Engineer: The target is a BRCT domain of DNA topoisomerase 2-binding protein 1-A from Xenopus laevis.

Target sequence: DNSKLLINVVICVSKKLIKKQGELNGIAASLGAEYRWCFDESVTHFIYHGRQNDMSREYKSVKERSGIYIVSEHWLFACSEQQKRVPEALYPH

Starting nanobody, numbered sequentially along the chain: QLQLVESGGGLVQAGGSMRLSCAASRNIAYLVLGWHRQAPGKQRELVAKILFVVINYADSVKGRFTISRDNTKNTVYLQMNSLKVEDTAVYYCAARDFFSEELYWGQGTQVTVSS

In silico complex, binder last:
């Protein structure tokens, strides 16, 4: 088990995935990431499943921040299956 | 469409051990796999679940039961140790596809713990 695969990663799961938040946070934590229940300044990776033209306040505020990854939940699954940090660009939302 | 077939149940004395197996008819990689149980006159309750290495147990079985999976055999296991009469129930294997949220159940296997 490599509990340092996602060291320095801090995830936040979108409200659109609220029913799966606990499971996604669990996967992230098992790989060494931190997680936040609400989006804040410490978040490095926003886990999102939705459209590029989403007008929600959540998505717009996240999109405006530089230096943050917006990835689908499949990214976490890929990291866990492959036991490594998979390039985020392969898993756009 | 996913078929789940439980095996390993039966009669065991209190304090004893028993291992349940659940064979899936297809790949289990994206499945949230679990064991539930239902005692006579009671509601079905979660016993244990596993998604990758993330495991959760009901408080009543922590330290006594262990869930595990073997993806190459498409099989999930429940090792039950220090069995109590209160563990008597029909045990059901369950799978939930994480992405589609489809839920599948096995037919159940009886576990009877005698004093």

Analyst: All structures and outcomes here are computed, and none has been checked by experiment.

Engineer: The first mutant combines Arg96His and Phe98Val in the binder's CDR3. Arg96 forms a salt bridge with target Glu23. Phe98 lies against target Lys20, Glu23, Leu24 and Phe77, with a backbone hydrogen bond to Lys20. How does it compare with the start?

Analyst: It is strongly disfavored by the calculation, so the starting design remains our template. The model finds no reliable placement for it. Shortening both side chains probably costs a charge pair and much hydrophobic contact, though their effects can't be separated here.

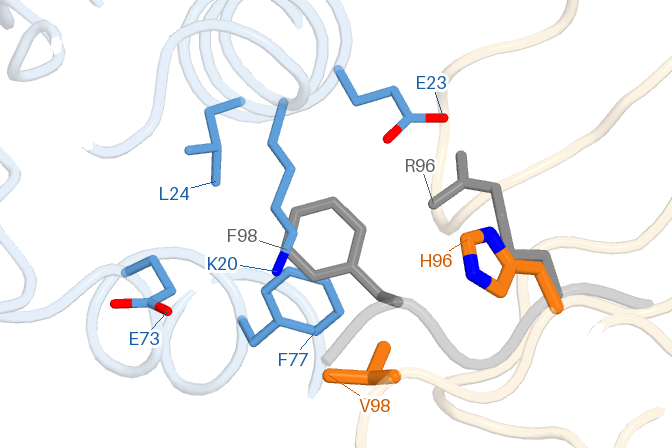
Arg96His and Phe98Val overlaid on the template's pose, with old side chains gray, new ones orange, and target Lys20, Glu23, Leu24 and Phe77 blue. Only one of the repeated predictions is pictured each time, with dashes for its possible hydrogen bonds; the text follows the consensus of the predictions, so the two can differ.

Engineer: What about Phe52Thr with Glu101Asp? Phe52, in CDR2, touches target Ile27, Phe77 and Ser80, while Glu101, in CDR3, rests against target Lys20 and pairs with its charge.

Analyst: This mutant is predicted to improve binding and becomes the template. Thr52 still meets Phe77 and Ser80, Asp101 keeps the salt bridge, and binder Leu51 gains contact with target Glu23. However, binder Tyr30 loses its hydrogen bond and packing with target Glu81, and binder Lys49 loses its bridge to Glu23. The shorter acid may suit Lys20, but the contacts don't clearly explain the gain.

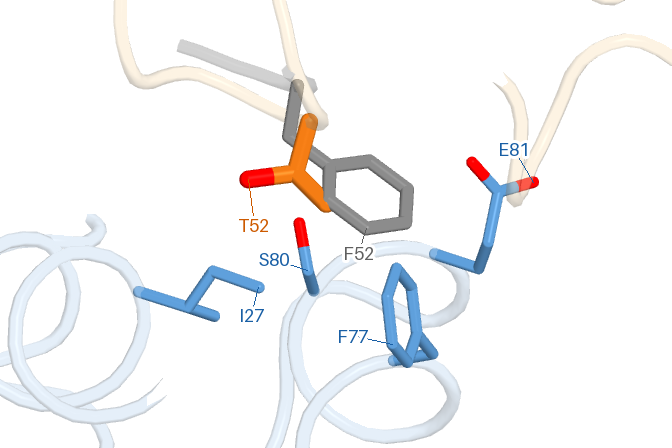
Phe52Thr beside target Ile27, Phe77, Ser80 and Glu81.

Engineer: Asp101 now holds that bridge to target Lys20. What does Asp101Gln do?

Analyst: It underperforms badly in silico, with no dependable bound structure. Glutamine can form hydrogen bonds but lacks the charge that aspartate and glutamate share, which suggests that Lys20 needs an acidic partner.

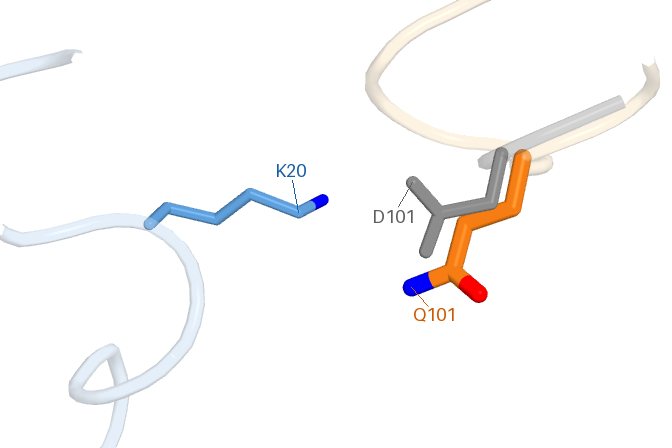
Asp101Gln overlaid on the template's pose near target Lys20.

Engineer: Phe99, in CDR3, sits against target Glu73, His74 and Phe77. How does Phe99Leu fare?

Analyst: By the model, it is much less likely to bind, and its position on the target is uncertain. Leucine is still hydrophobic, but it probably can't cover this helix surface as a broad, flat ring does.

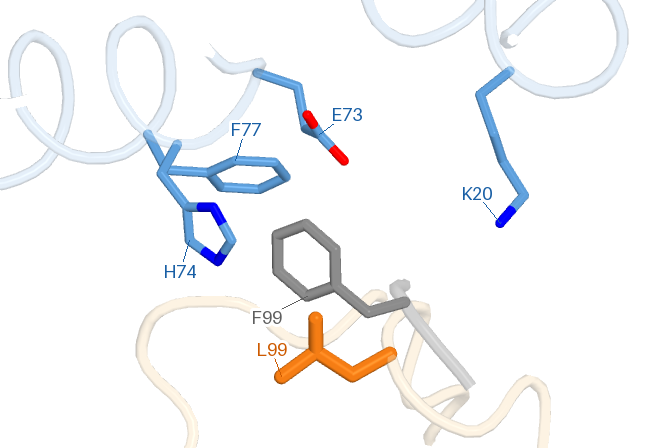
Phe99Leu overlaid on the template's pose near target Glu73, His74 and Phe77.

Engineer: Suppose Arg96Asn and Phe99Asn come together, changing both the bridge to target Glu23 and the ring against target Glu73, His74 and Phe77.

Analyst: That pair is computed to be highly unfavorable, and no convincing complex emerges. Asparagine is short, neutral and polar, so it likely replaces neither arginine's charge nor phenylalanine's nonpolar surface.

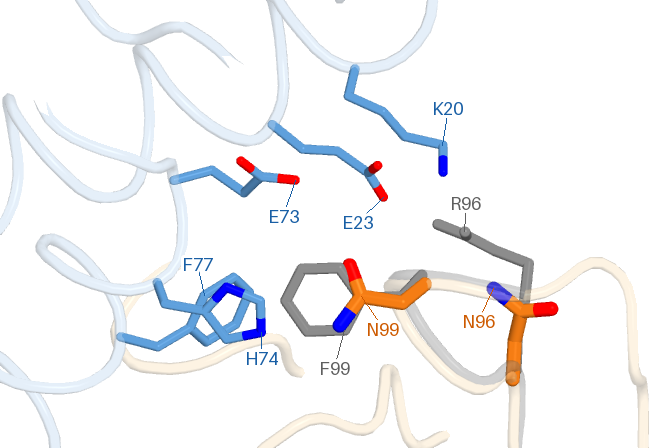
Arg96Asn and Phe99Asn overlaid on the template's pose near target Glu23, Glu73, His74 and Phe77.

Engineer: And Phe98Gln alone, at the ring lying among target Lys20, Glu23, Leu24 and Phe77?

Analyst: Predicted binding is severely impaired, with no trustworthy pose. A backbone hydrogen bond is in principle still available to glutamine, so the likelier loss is the ring's packing against Leu24, Phe77 and the carbon stems of the charged residues.

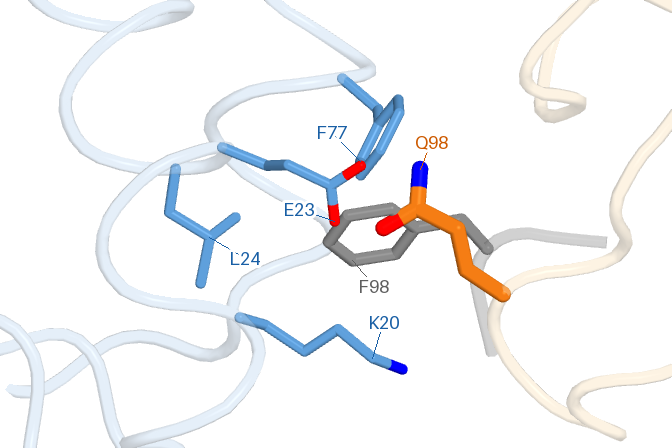
Phe98Gln overlaid on the template's pose near target Lys20, Glu23, Leu24 and Phe77.

Engineer: Arg96Lys changes the binder residue that bridges to target Glu23. What happens?

Analyst: The calculation heavily disfavors it and can't settle on a bound arrangement. Positive charge alone appears insufficient. Arginine reaches farther, and its flat guanidinium group can engage a carboxylate in a geometry that lysine can't copy.

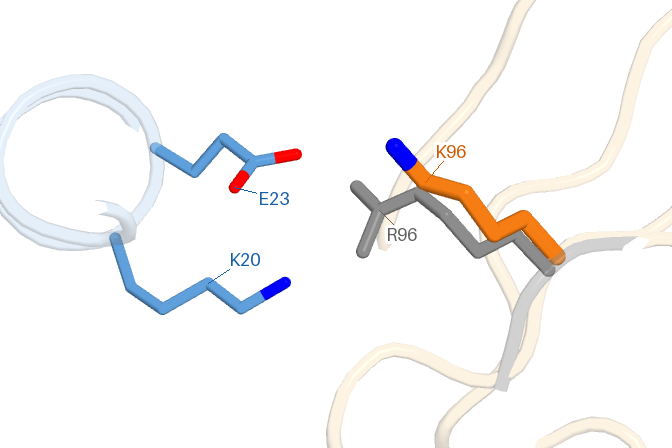
Arg96Lys beside target Lys20 and Glu23.

Engineer: How about Arg96Glu, at the same partner of target Glu23?

Analyst: It also falls far below the template in silico, without a credible pose. An acid facing Glu23 would be expected to turn attraction into repulsion, and nearby target Lys20 apparently doesn't compensate.

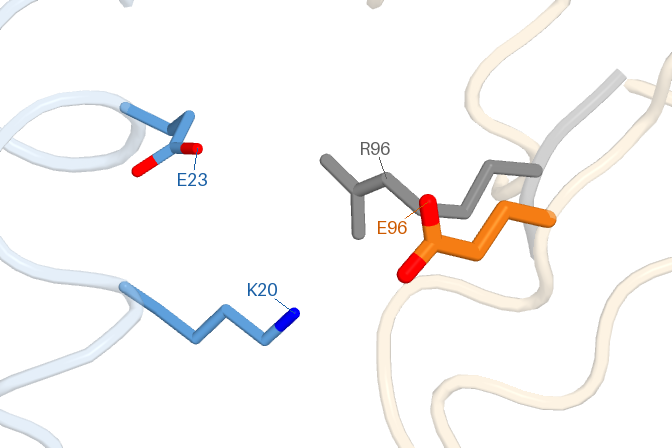
Arg96Glu beside target Lys20 and Glu23.

Engineer: Take Thr52Tyr with Phe98Tyr. Thr52 touches target Phe77 and Ser80, and Phe98 contacts target Lys20, Glu23, Leu24 and Phe77.

Analyst: The model rates this mutant far less likely to bind and can't place it reliably. A hydroxyl at 98 might be buried without a partner, or tyrosine might crowd the surface at 52. Either mutation could be responsible.

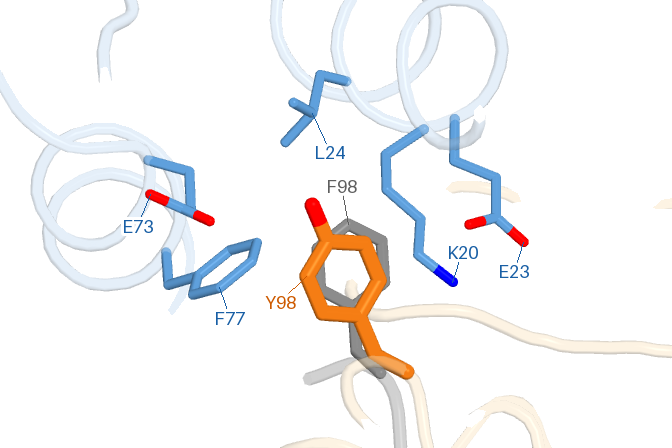
Phe98Tyr among target Lys20, Glu23, Leu24, Glu73 and Phe77.

Engineer: Val53, in CDR2, only grazes target Asn2, Ser30 and Ser80. What comes of Val53Ala?

Analyst: It outperforms the template in silico and is carried forward, joining Thr52 and Asp101. Ala53 just brushes Ser80. No new contact explains the gain, though removing a branched side chain at the rim may let the loop settle more comfortably.

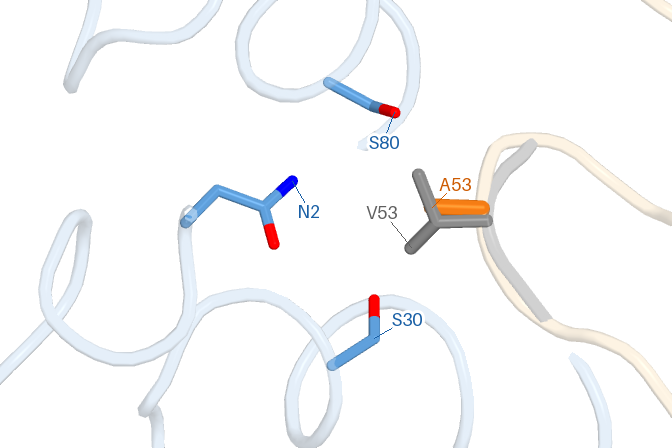
Val53Ala beside target Asn2, Ser30 and Ser80.

Engineer: In this template, Tyr30 of CDR1 leans on target His74 and Phe77, and Phe99 meets those residues and target Glu73. What do Tyr30Asn and Phe99Met give?

Analyst: They are predicted to impair binding greatly, leaving no well-defined complex. Both remove rings from the same helix face. Methionine may share leucine's shortcoming at 99, but this mutant doesn't isolate it.

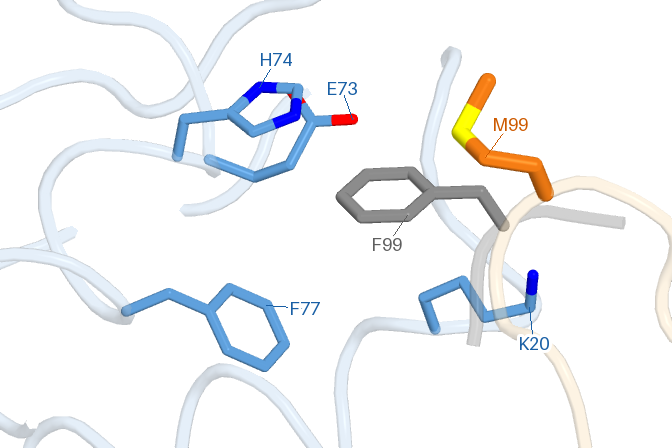
Phe99Met overlaid on the template's pose near target Glu73, His74 and Phe77.

Engineer: Leu51, in CDR2, nestles against target Glu23, Ile27 and Phe77. What is the result for Leu51His?

Analyst: It is computed to be very unfavorable, and the bound geometry is unresolved. Ile27 and Phe77 offer a greasy surface, which probably suits leucine much better than a rigid, polar imidazole.

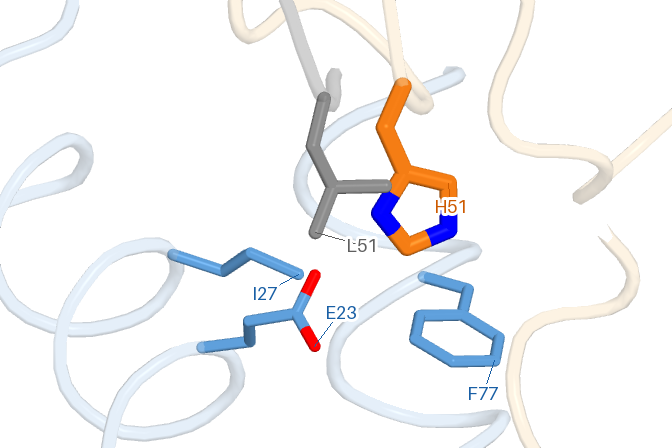
Leu51His beside target Glu23, Ile27 and Phe77.

Engineer: Consider Tyr30Lys, Phe98Leu and Phe99Tyr together. All the original rings touch target Phe77, with Tyr30 and Phe99 also meeting target His74, and Phe98 reaching target Leu24.

Analyst: This mutant underperforms by a wide margin in silico and has no reliable pose. Leucine shrinks the surface at 98 and tyrosine adds polarity at 99, so the cluster around Phe77 may be disrupted. No single mutation can be blamed.

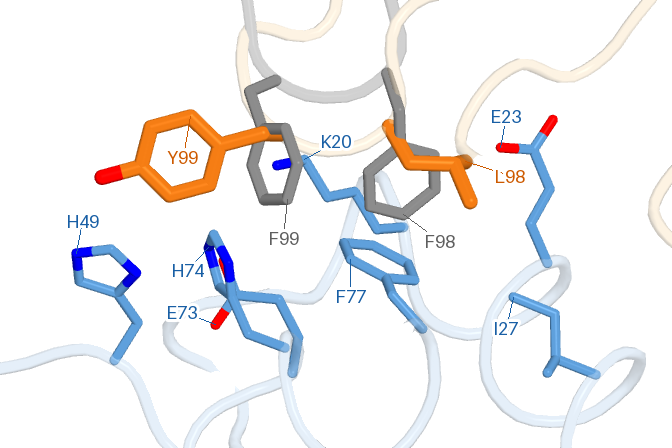
Phe98Leu and Phe99Tyr near target Lys20, Glu23, Glu73, His74 and Phe77.

Engineer: What of Val54Ser with Arg96Gly? Val54, in CDR2, touches target Ile27. Arg96 bridges to target Glu23 and now sits near the like charge of target Lys20.

Analyst: The pair is sharply disfavored by the calculation, with no clear docking arrangement. Any relief of repulsion from Lys20 seems outweighed by losing the bridge, the hydrophobic contact or both. Given how sensitive 96 is, this says little about Ser54 itself.

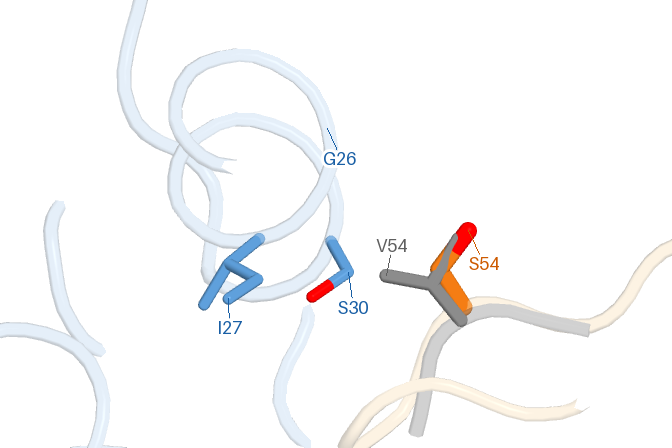
Val54Ser overlaid on the template's pose near target Gly26, Ile27 and Ser30.

Engineer: How do Ala29Arg and Asn56Asp compare? Ala29, in CDR1, lightly touches target Phe77 and Glu81, and Asn56, in CDR2, has no consistent target contact.

Analyst: Predicted binding is essentially unchanged, so neither is kept. Arg29 lies against Glu81 and forms a salt bridge with it, while Asp56 makes no lasting contact. A bridge at the rim may gain little over contact with water, or Asp56 may offset it.

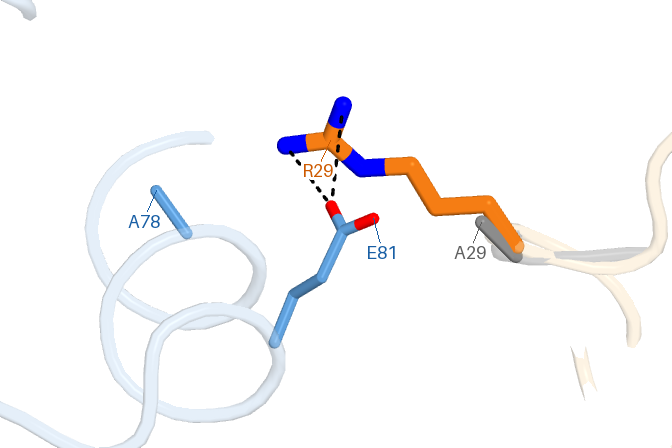
Ala29Arg beside target Ala78 and Glu81.

Engineer: And Arg96Thr with Phe99Asn, replacing the partner of target Glu23 and the ring on target Glu73, His74 and Phe77?

Analyst: Binding becomes much less likely, by the model, and no placement is convincing. As with the double asparagine mutant, small polar side chains probably supply neither the reach nor the packing of the originals.

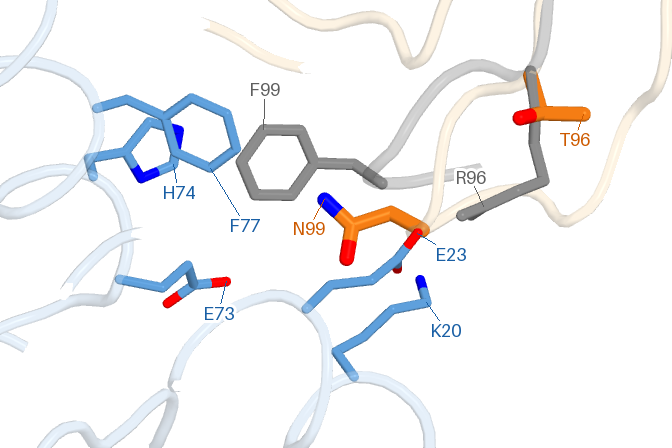
Arg96Thr and Phe99Asn overlaid on the template's pose near target Glu23, Glu73, His74 and Phe77.

Engineer: What does Arg96Gln do alone, where arginine pairs with target Glu23 close to target Lys20?

Analyst: The calculation strongly disfavors it. Gln96 makes no persistent contact with the target. Alongside the lysine and glutamate results, this suggests that the position needs arginine's charge and shape together.

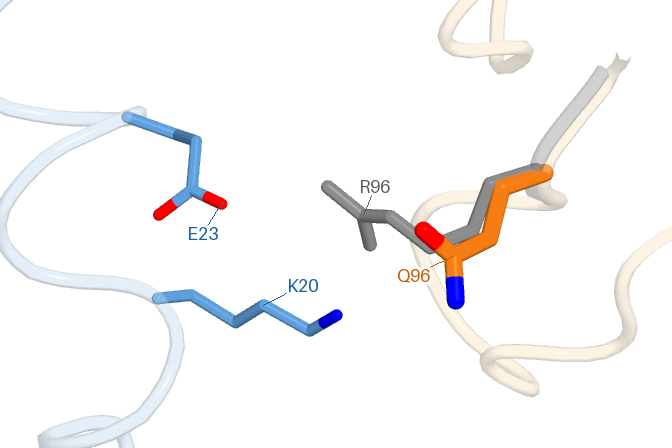
Arg96Gln beside target Lys20 and Glu23.

Engineer: Now take Ala29Arg, Tyr30Arg and Thr52Phe. Ala29 skims target Phe77 and Glu81, Tyr30 rests on target His74 and Phe77, and Thr52 currently meets target Ile27, Phe77 and Ser80.

Analyst: The combination is computed to be favorable and becomes the template. Arg29 lies against Glu81, while Arg30 contacts Phe77 and Glu81 and forms a salt bridge with the latter. Phe52 covers Ile27, Phe77, Ser80 and Glu81. Elsewhere in the binder, Lys49 regains its bridge to target Glu23, Val54 reaches target Gly26, Leu51 leaves Glu23, and Arg96 is no longer close to target Lys20. Better charge matching and fuller packing plausibly contribute, but none of the mutations is isolated.

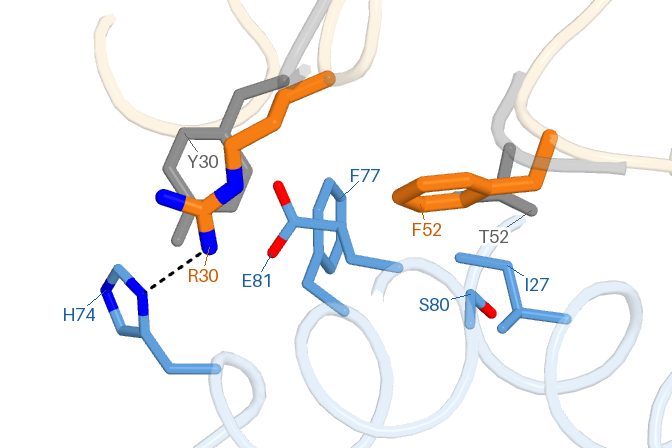
Tyr30Arg and Thr52Phe near target Ile27, His74, Phe77, Ser80 and Glu81.

Engineer: What about Arg30Phe, Arg96Lys and Phe98Met? Arg30 bridges to target Glu81 and Arg96 to target Glu23, while Phe98 sits among target Lys20, Glu23, Leu24 and Phe77.

Analyst: They are predicted to impair binding severely, with no dependable complex, so the template stays. Arg96Lys was already very unfavorable alone and could be enough. Losing the charge at 30 and the ring at 98 may add to the cost.

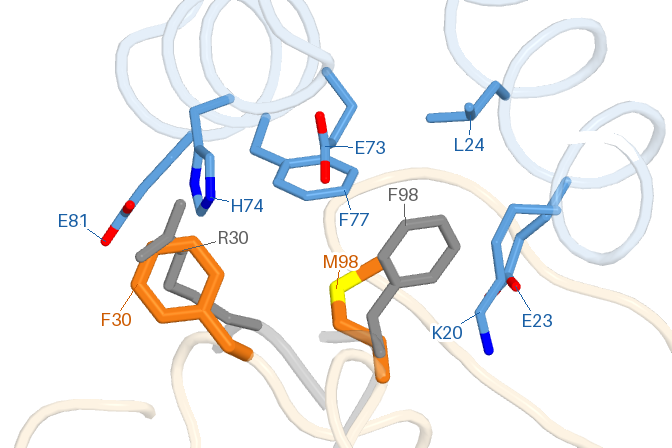
Arg30Phe and Phe98Met near target Lys20, Glu23, Leu24, Phe77 and Glu81.

Engineer: Which design comes out best overall?

Analyst: The one carrying Ala29Arg, Tyr30Arg, Val53Ala and Glu101Asp, with position 52 back at its starting phenylalanine. It far outperforms the start in silico, and its interface is predicted with confidence.

Final sequence: QLQLVESGGGLVQAGGSMRLSCAASRNIRRLVLGWHRQAPGKQRELVAKILFAVINYADSVKGRFTISRDNTKNTVYLQMNSLKVEDTAVYYCAARDFFSDELYWGQGTQVTVSS

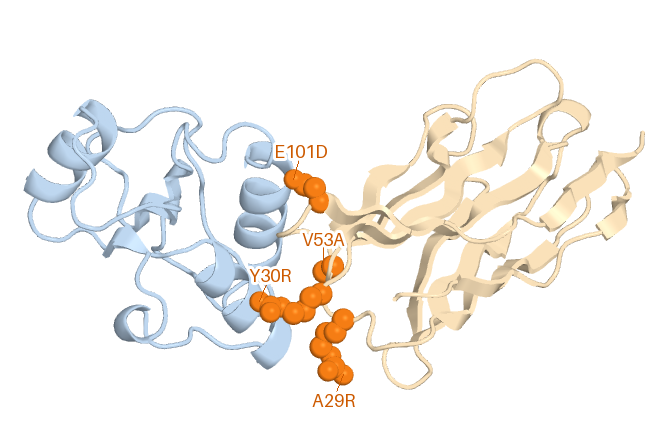
The whole final complex, with the target pale blue, the binder pale orange, and side chains that differ from the start as orange spheres.

Engineer: So what does this target want from a binder?

Analyst: The predictions favor a hydrophobic center over target Leu24, Ile27 and Phe77, bordered by complementary charges. In the binder, that center is phenylalanine at 98 and 99 and leucine at 51, each supported by a single mutation. Phe52 and Val54 extend it, although threonine at 52 also appears in favored designs. At 53, alanine is preferred to valine.

Among the charges, the clearest preferences are arginine at 96, facing target Glu23, and an acid at 101, facing target Lys20. Binder Lys49 also pairs with Glu23 in the best design. Arginines at 29 and 30 suit the area around target Glu81, but their support comes only from a combination, and an added salt bridge doesn't by itself guarantee a predicted gain.

The predictions argue against neutralizing 101, putting polar side chains into the hydrophobic center, and assuming that a similar residue will do. Even lysine for Arg96 or leucine for Phe99 carries a large computed penalty.